Client: The target is an Actinomycetes protein containing the C-terminal domain of the microcin J25-processing protein McjB.

Its sequence is: MSTHMVPESGIRLPMRKQVPARTAVAAARLLALLPPRHIRRALNLLRRGARPAGFQDALTARTAVISVSTRCAGGEGCLQRSLATAILCRMAGHWPQWCAGVRTQPLRAHAWVEVEGVPVGEPYPAHYFQLLVHVPEVPSERG

The starting minibinder is: EEEEELEELKKYAKGHGEIGAKFAKAYAEALKSEDEDDVKFFAVLAAIKNPEYLPLALFILKNQ

What is the site like?

Consultant: On the target, basic R37, R40 and R41 border a largely hydrophobic surface that includes P36, W98, L107 and V133. The binder faces it with its third and fourth helices. All structures and outcomes here are computed predictions, not experimental measurements.

Client: What about changing the binder's K to S at position 49 and L to Y at position 54?

Consultant: K49 in helix 3 hydrogen-bonds to the target backbone at A32 and L34 and touches L79; L54 in helix 4 rests on target L107 and R108. Predicted binding is much weaker. Tyrosine adds backbone hydrogen bonds to target R103 and R108, but serine makes no lasting contact, which probably outweighs that gain.

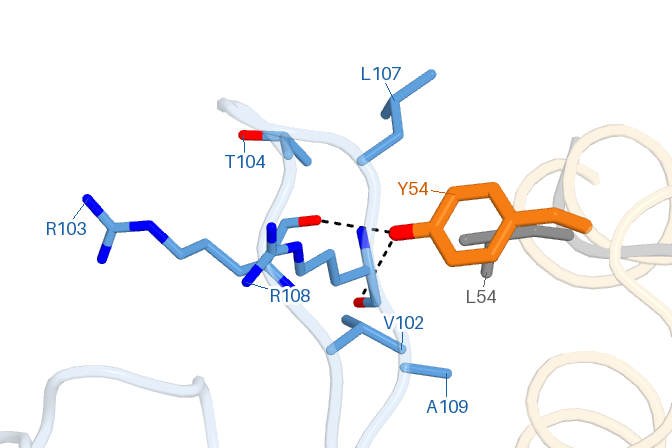
L to Y at position 54, with the old side chain gray, the new one orange, and target residues including R103, L107 and R108 blue. Throughout, dashed lines are the polar contacts of just the one model drawn; only those that persist from model to model count as bonds in the text.

Client: And D to H at position 38 with L to I at position 54?

Consultant: D38 touches target R37 and forms salt bridges with R40 and R41, while L54 meets target L107 and R108. The pair is computed to be very unfavorable. Isoleucine keeps those neighbors, but histidine loses the salt bridges, suggesting that negative charge matters beside these arginines.

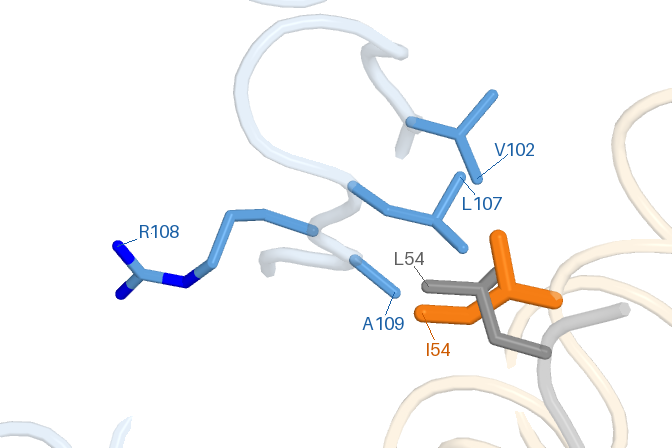
L to I at position 54, beside target L107 and R108.

Client: What of K to R at position 40 and F to W at position 41?

Consultant: K40 grazes target L132 and V133; F41 lies against target R40, W98 and V133. Predicted binding is stronger, and this becomes the running best. The new arginine settles against target V133, while tryptophan keeps phenylalanine's partners and adds target I39, L43 and V135. Its larger ring plausibly fills this hydrophobic patch better, though either change could contribute.

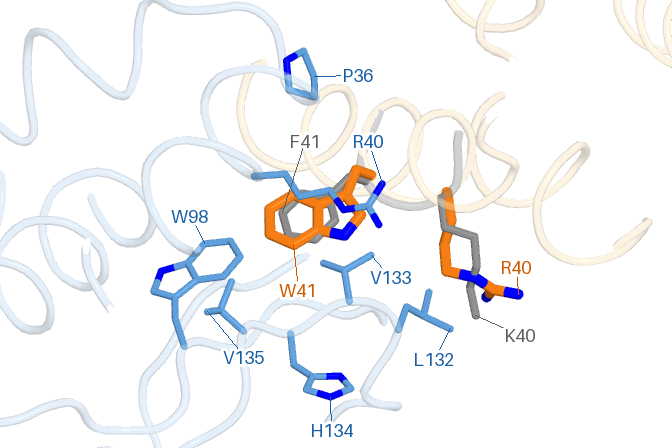
F to W at position 41 and K to R at position 40, near target W98, V133 and V135.

Client: How about L to E at position 45 and I to V at position 48?

Consultant: Both are in helix 3, with L45 on target P36, I39 and W98, and I48 on target A109, H110 and A111. The predicted effect is strongly negative, and no reliable bound arrangement emerges. Burying a charge among nonpolar residues is a likely cause, though the shorter valine may cost packing too.

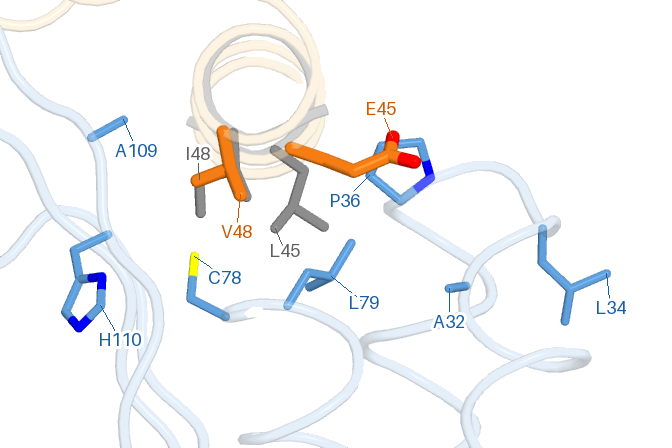
I to V at position 48 and L to E at position 45, with target P36, L79 and A109.

Client: Take E to A at position 5, S to T at position 33 and D to E at position 37.

Consultant: E5 and S33, in the first two helices, make no persistent target contact; D37 forms a salt bridge with target R40. The variant is computed to be favorable and becomes the running best. T33 brushes target R37, and E37 touches target R40 without the bridge. These contacts don't explain the gain.

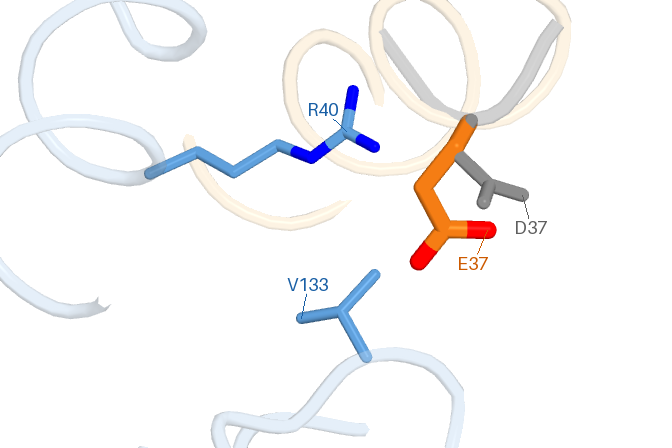
D to E at position 37, with target R40 and V133.

Client: What follows from E to M at position 37 and I to Q at position 48?

Consultant: E37 leans on target R40, and I48 on the target strand from A109 to A111. This is predicted to be highly damaging, leaving the binder's placement uncertain. Polar glutamine may suit that strand poorly, and methionine also removes a charge near the arginine.

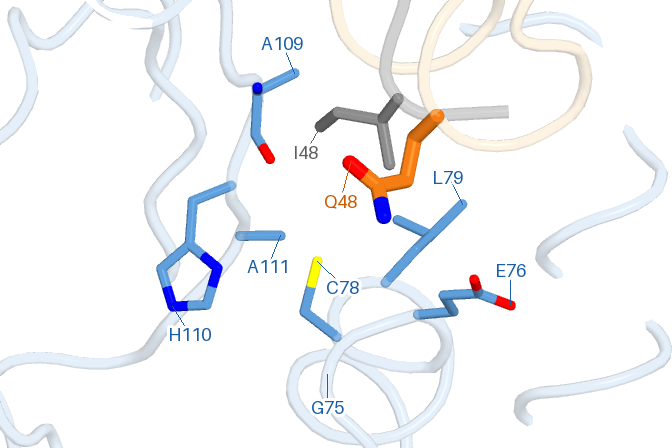
I to Q at position 48, with target A109, H110 and A111.

Client: And E to D at position 37 with L to Y at position 45?

Consultant: E37 touches target R40; L45 sits against target P36 and I39. Predicted binding is far weaker. Aspartate restores the salt bridge and tyrosine hydrogen-bonds to target A32, but binder I48 loses target A111, and binder K49 loses target L34 and L79. The bulky ring seems to displace its neighbors.

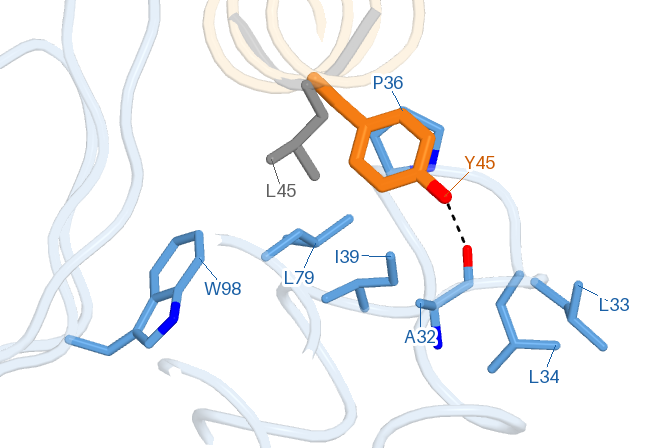
L to Y at position 45, near target A32, P36 and L79.

Client: What about W to Q at position 41 and V to S at position 44?

Consultant: W41 covers the patch around target W98, and V44 meets target A100, L132 and V133. The result is computed to be very unfavorable, with no dependable docking. Smaller, polar side chains probably strip away too much hydrophobic packing.

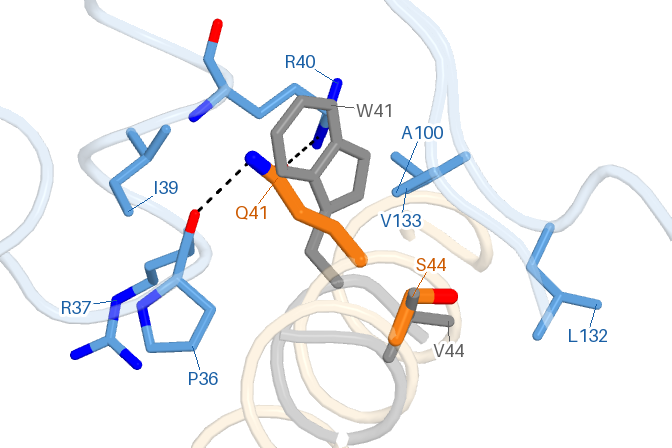
W to Q at position 41 and V to S at position 44, with target I39, A100 and V133.

Client: Consider D to Y at position 38, F to I at position 42 and I to Y at position 48.

Consultant: D38 engages target R37 and R40, F42 touches target P36, and I48 lies along target A109 to A111. The predicted effect is severely negative, and the binder cannot be placed with confidence. Lost charge pairing or crowding at the strand could be responsible.

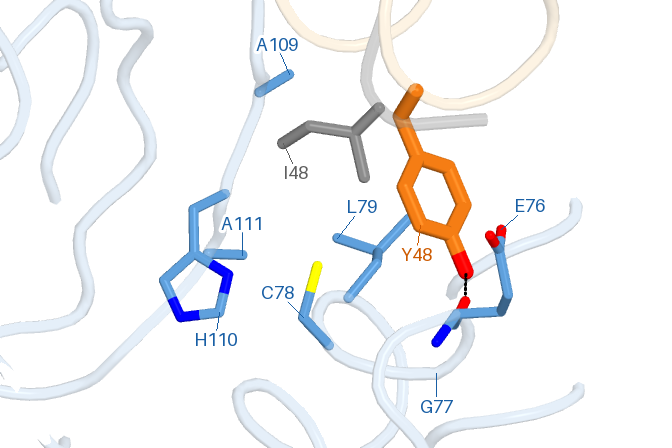
I to Y at position 48, with target L79, A109 and H110.

Client: How does E to D at position 37 fare with L to I at position 45?

Consultant: E37 rests on target R40, and L45 on target P36 and I39. The pair is predicted to be tolerated, with little difference, so the running best stays. Aspartate regains the salt bridge, and isoleucine trades target I39 for L79. A similarly sized aliphatic residue apparently fits.

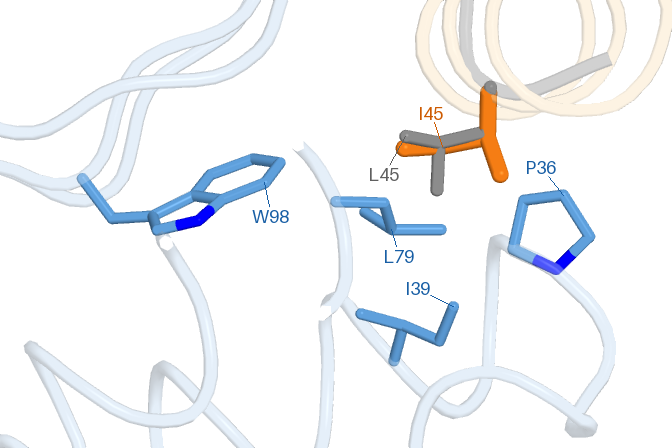
L to I at position 45, near target P36, I39 and L79.

Client: And E to D at position 37 with A to G at position 47?

Consultant: E37 contacts target R40, while A47 only skims target A109. Predicted binding is weaker. The salt bridge returns and glycine still skims A109, so contacts don't account for it. Glycine's flexibility may destabilize helix 3.

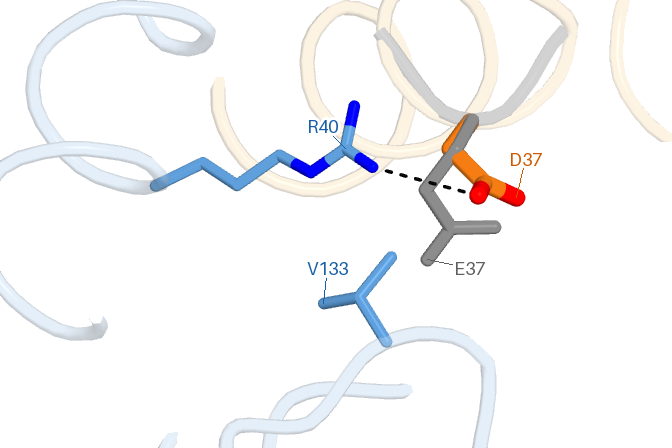
E to D at position 37, with target R40 and V133.

Client: What of F to Y at position 42 and K to G at position 49?

Consultant: F42 touches target P36; K49 reaches target A32, L34 and L79. This is predicted to be very damaging. Tyrosine keeps P36 and adds a hydrogen bond to target R37, but glycine gives up lysine's contacts, probably the greater cost.

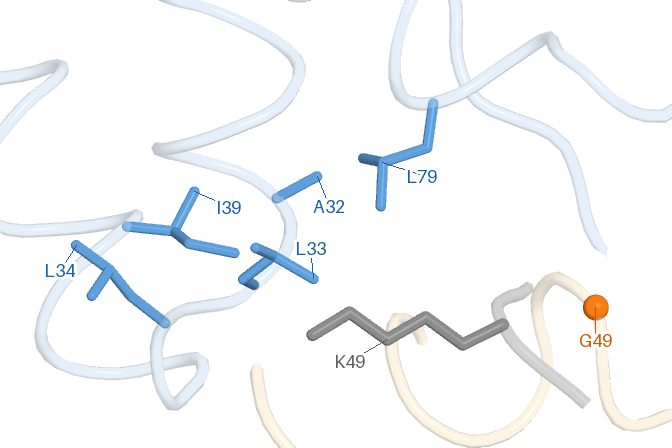
K to G at position 49, with target A32, L34 and L79.

Client: Take F to L at position 42, V to M at position 44 and K to Y at position 49.

Consultant: F42 meets target P36, V44 target A100, L132 and V133, and K49 target A32, L34 and L79. Predicted binding is much weaker. Leucine keeps P36 and methionine extends to target G101, V102 and A109, yet tyrosine loses the L34 hydrogen bond and binder I48 loses target H110 and A111. The added bulk may unseat the helix.

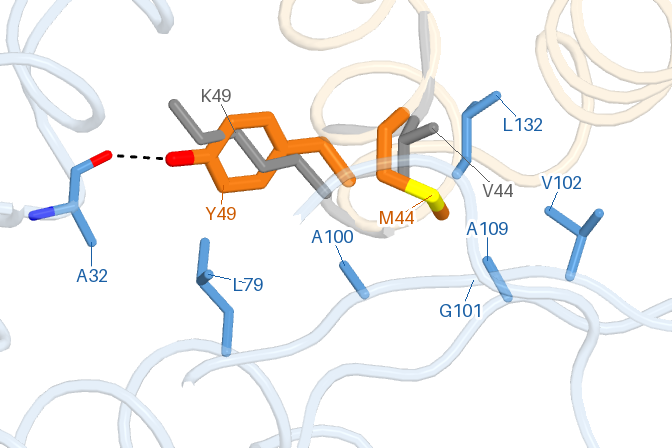
V to M at position 44 and K to Y at position 49, near target A32, L79 and A100.

Client: How about E to S at position 1 and I to V at position 60?

Consultant: Neither E1, at the amino terminus, nor I60, in helix 4, holds any target contact. The predicted effect is positive, making this the running best. The new residues don't engage the target either, so the interface offers no explanation.

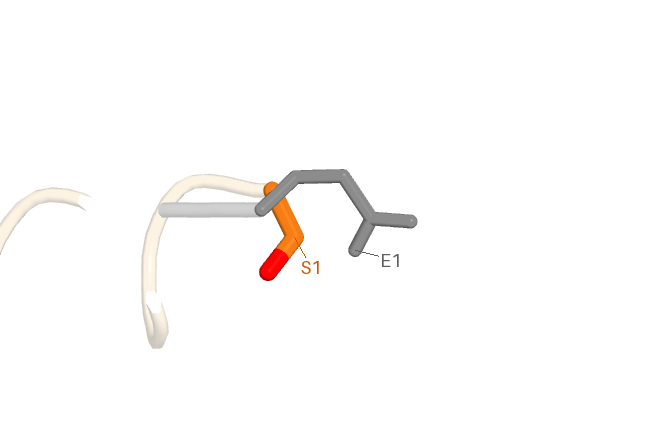
E to S at position 1, with no target residue close enough to draw.

Client: And I to T at position 19 with W to F at position 41?

Consultant: I19 in helix 2 has no regular target partner; W41 spans target I39, R40, L43, W98, V133 and V135. The variant is computed to be unfavorable. Phenylalanine loses I39, L43 and V135, although binder E34 gains a salt bridge with target R37. That supports the larger ring, but threonine, still off the interface, could affect the fold.

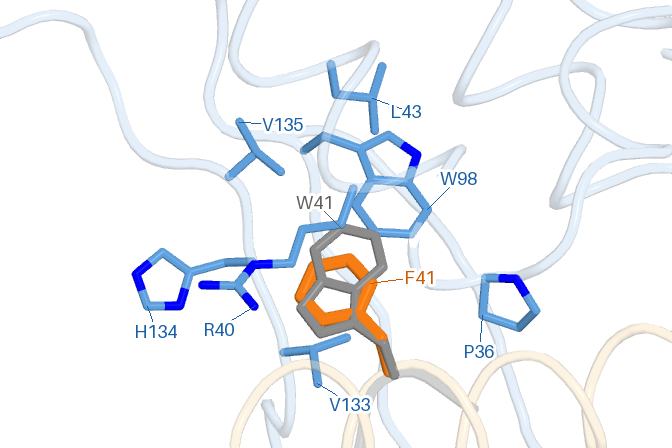
W to F at position 41, near target L43, W98 and V135.

Client: What about K to R at position 49 and P to K at position 55?

Consultant: K49 bonds to the backbone of target A32 and L34 and touches L79; P55 rests on target L107. Predicted binding is essentially unchanged, and neither change is kept. Arginine loses L79 but preserves the hydrogen bonds, and K55 still meets L107. A long hydrogen-bond donor appears to suffice at position 49.

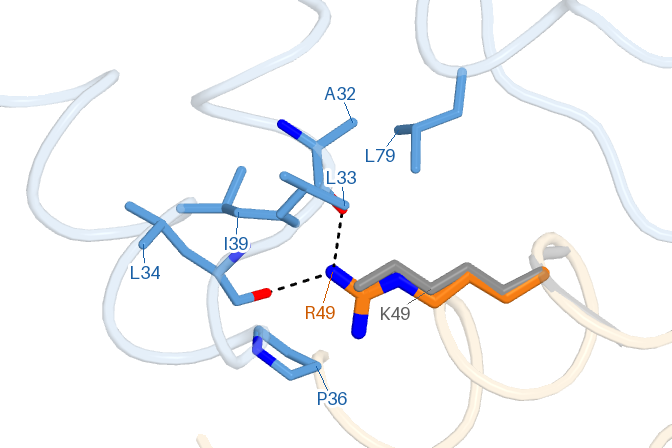
K to R at position 49, near target A32, L34 and L79.

Client: Consider L to M at position 45 and I to P at position 48.

Consultant: L45 contacts target P36 and I39, and I48 target A109 to A111. The predicted effect is strongly negative. Methionine exchanges I39 for target L79 and W98, proline retains only A109, and binder K49, L54 and L58 lose some packing. Proline probably distorts the helix.

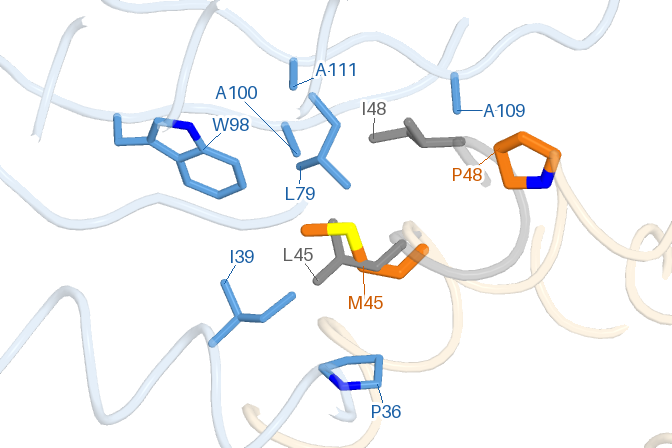
L to M at position 45 and I to P at position 48, with target P36, W98 and A109.

Client: And D to E at position 38 with K to L at position 49?

Consultant: D38 pairs with target R40 and R41; K49 reaches target A32, L34 and L79. Predicted binding is weaker. Glutamate bridges only to R40, and leucine keeps L79 but cannot make the backbone hydrogen bonds. Either loss could matter.

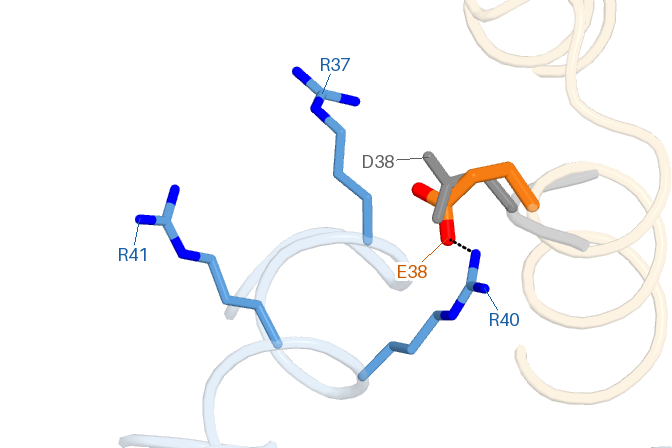
D to E at position 38, beside target R37, R40 and R41.

Client: Which design is best overall?

Consultant: The one carrying S1, A5, T33, E37, R40, W41 and V60. Its predicted binding is much stronger than the starting design's, and its interface is modelled with confidence.

Its sequence is: SEEEALEELKKYAKGHGEIGAKFAKAYAEALKTEDEEDVRWFAVLAAIKNPEYLPLALFVLKNQ

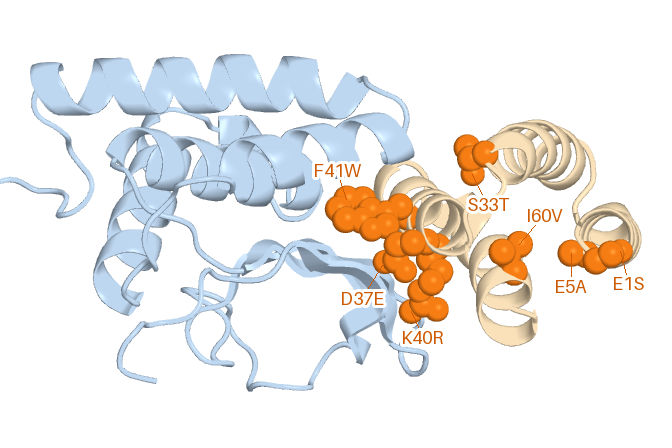
The whole final complex, with the target pale blue, the binder pale orange, and side chains that differ from the start as orange spheres.

Client: So what does this target want from a binder?

Consultant: The predictions favor a hydrophobic face on helix 3: tryptophan at 41 for the patch around target W98, compact valine at 44, leucine or isoleucine at 45 against target P36, and isoleucine at 48 along target A109 to A111. In helix 4, L54 and L58 extend that face around target L107.

They also favor polar anchors at either end: aspartates at 35 and 38 facing the target's arginines, and lysine or arginine at 49 reaching the backbone of target A32 and L34.

Because changes come in groups, these individual preferences are inferences. Still, the predictions argue against polar or oversized residues at 44, 45 and 48, glycine or proline within helix 3, and giving up either anchor. An added contact is a poor trade when neighboring residues lose theirs.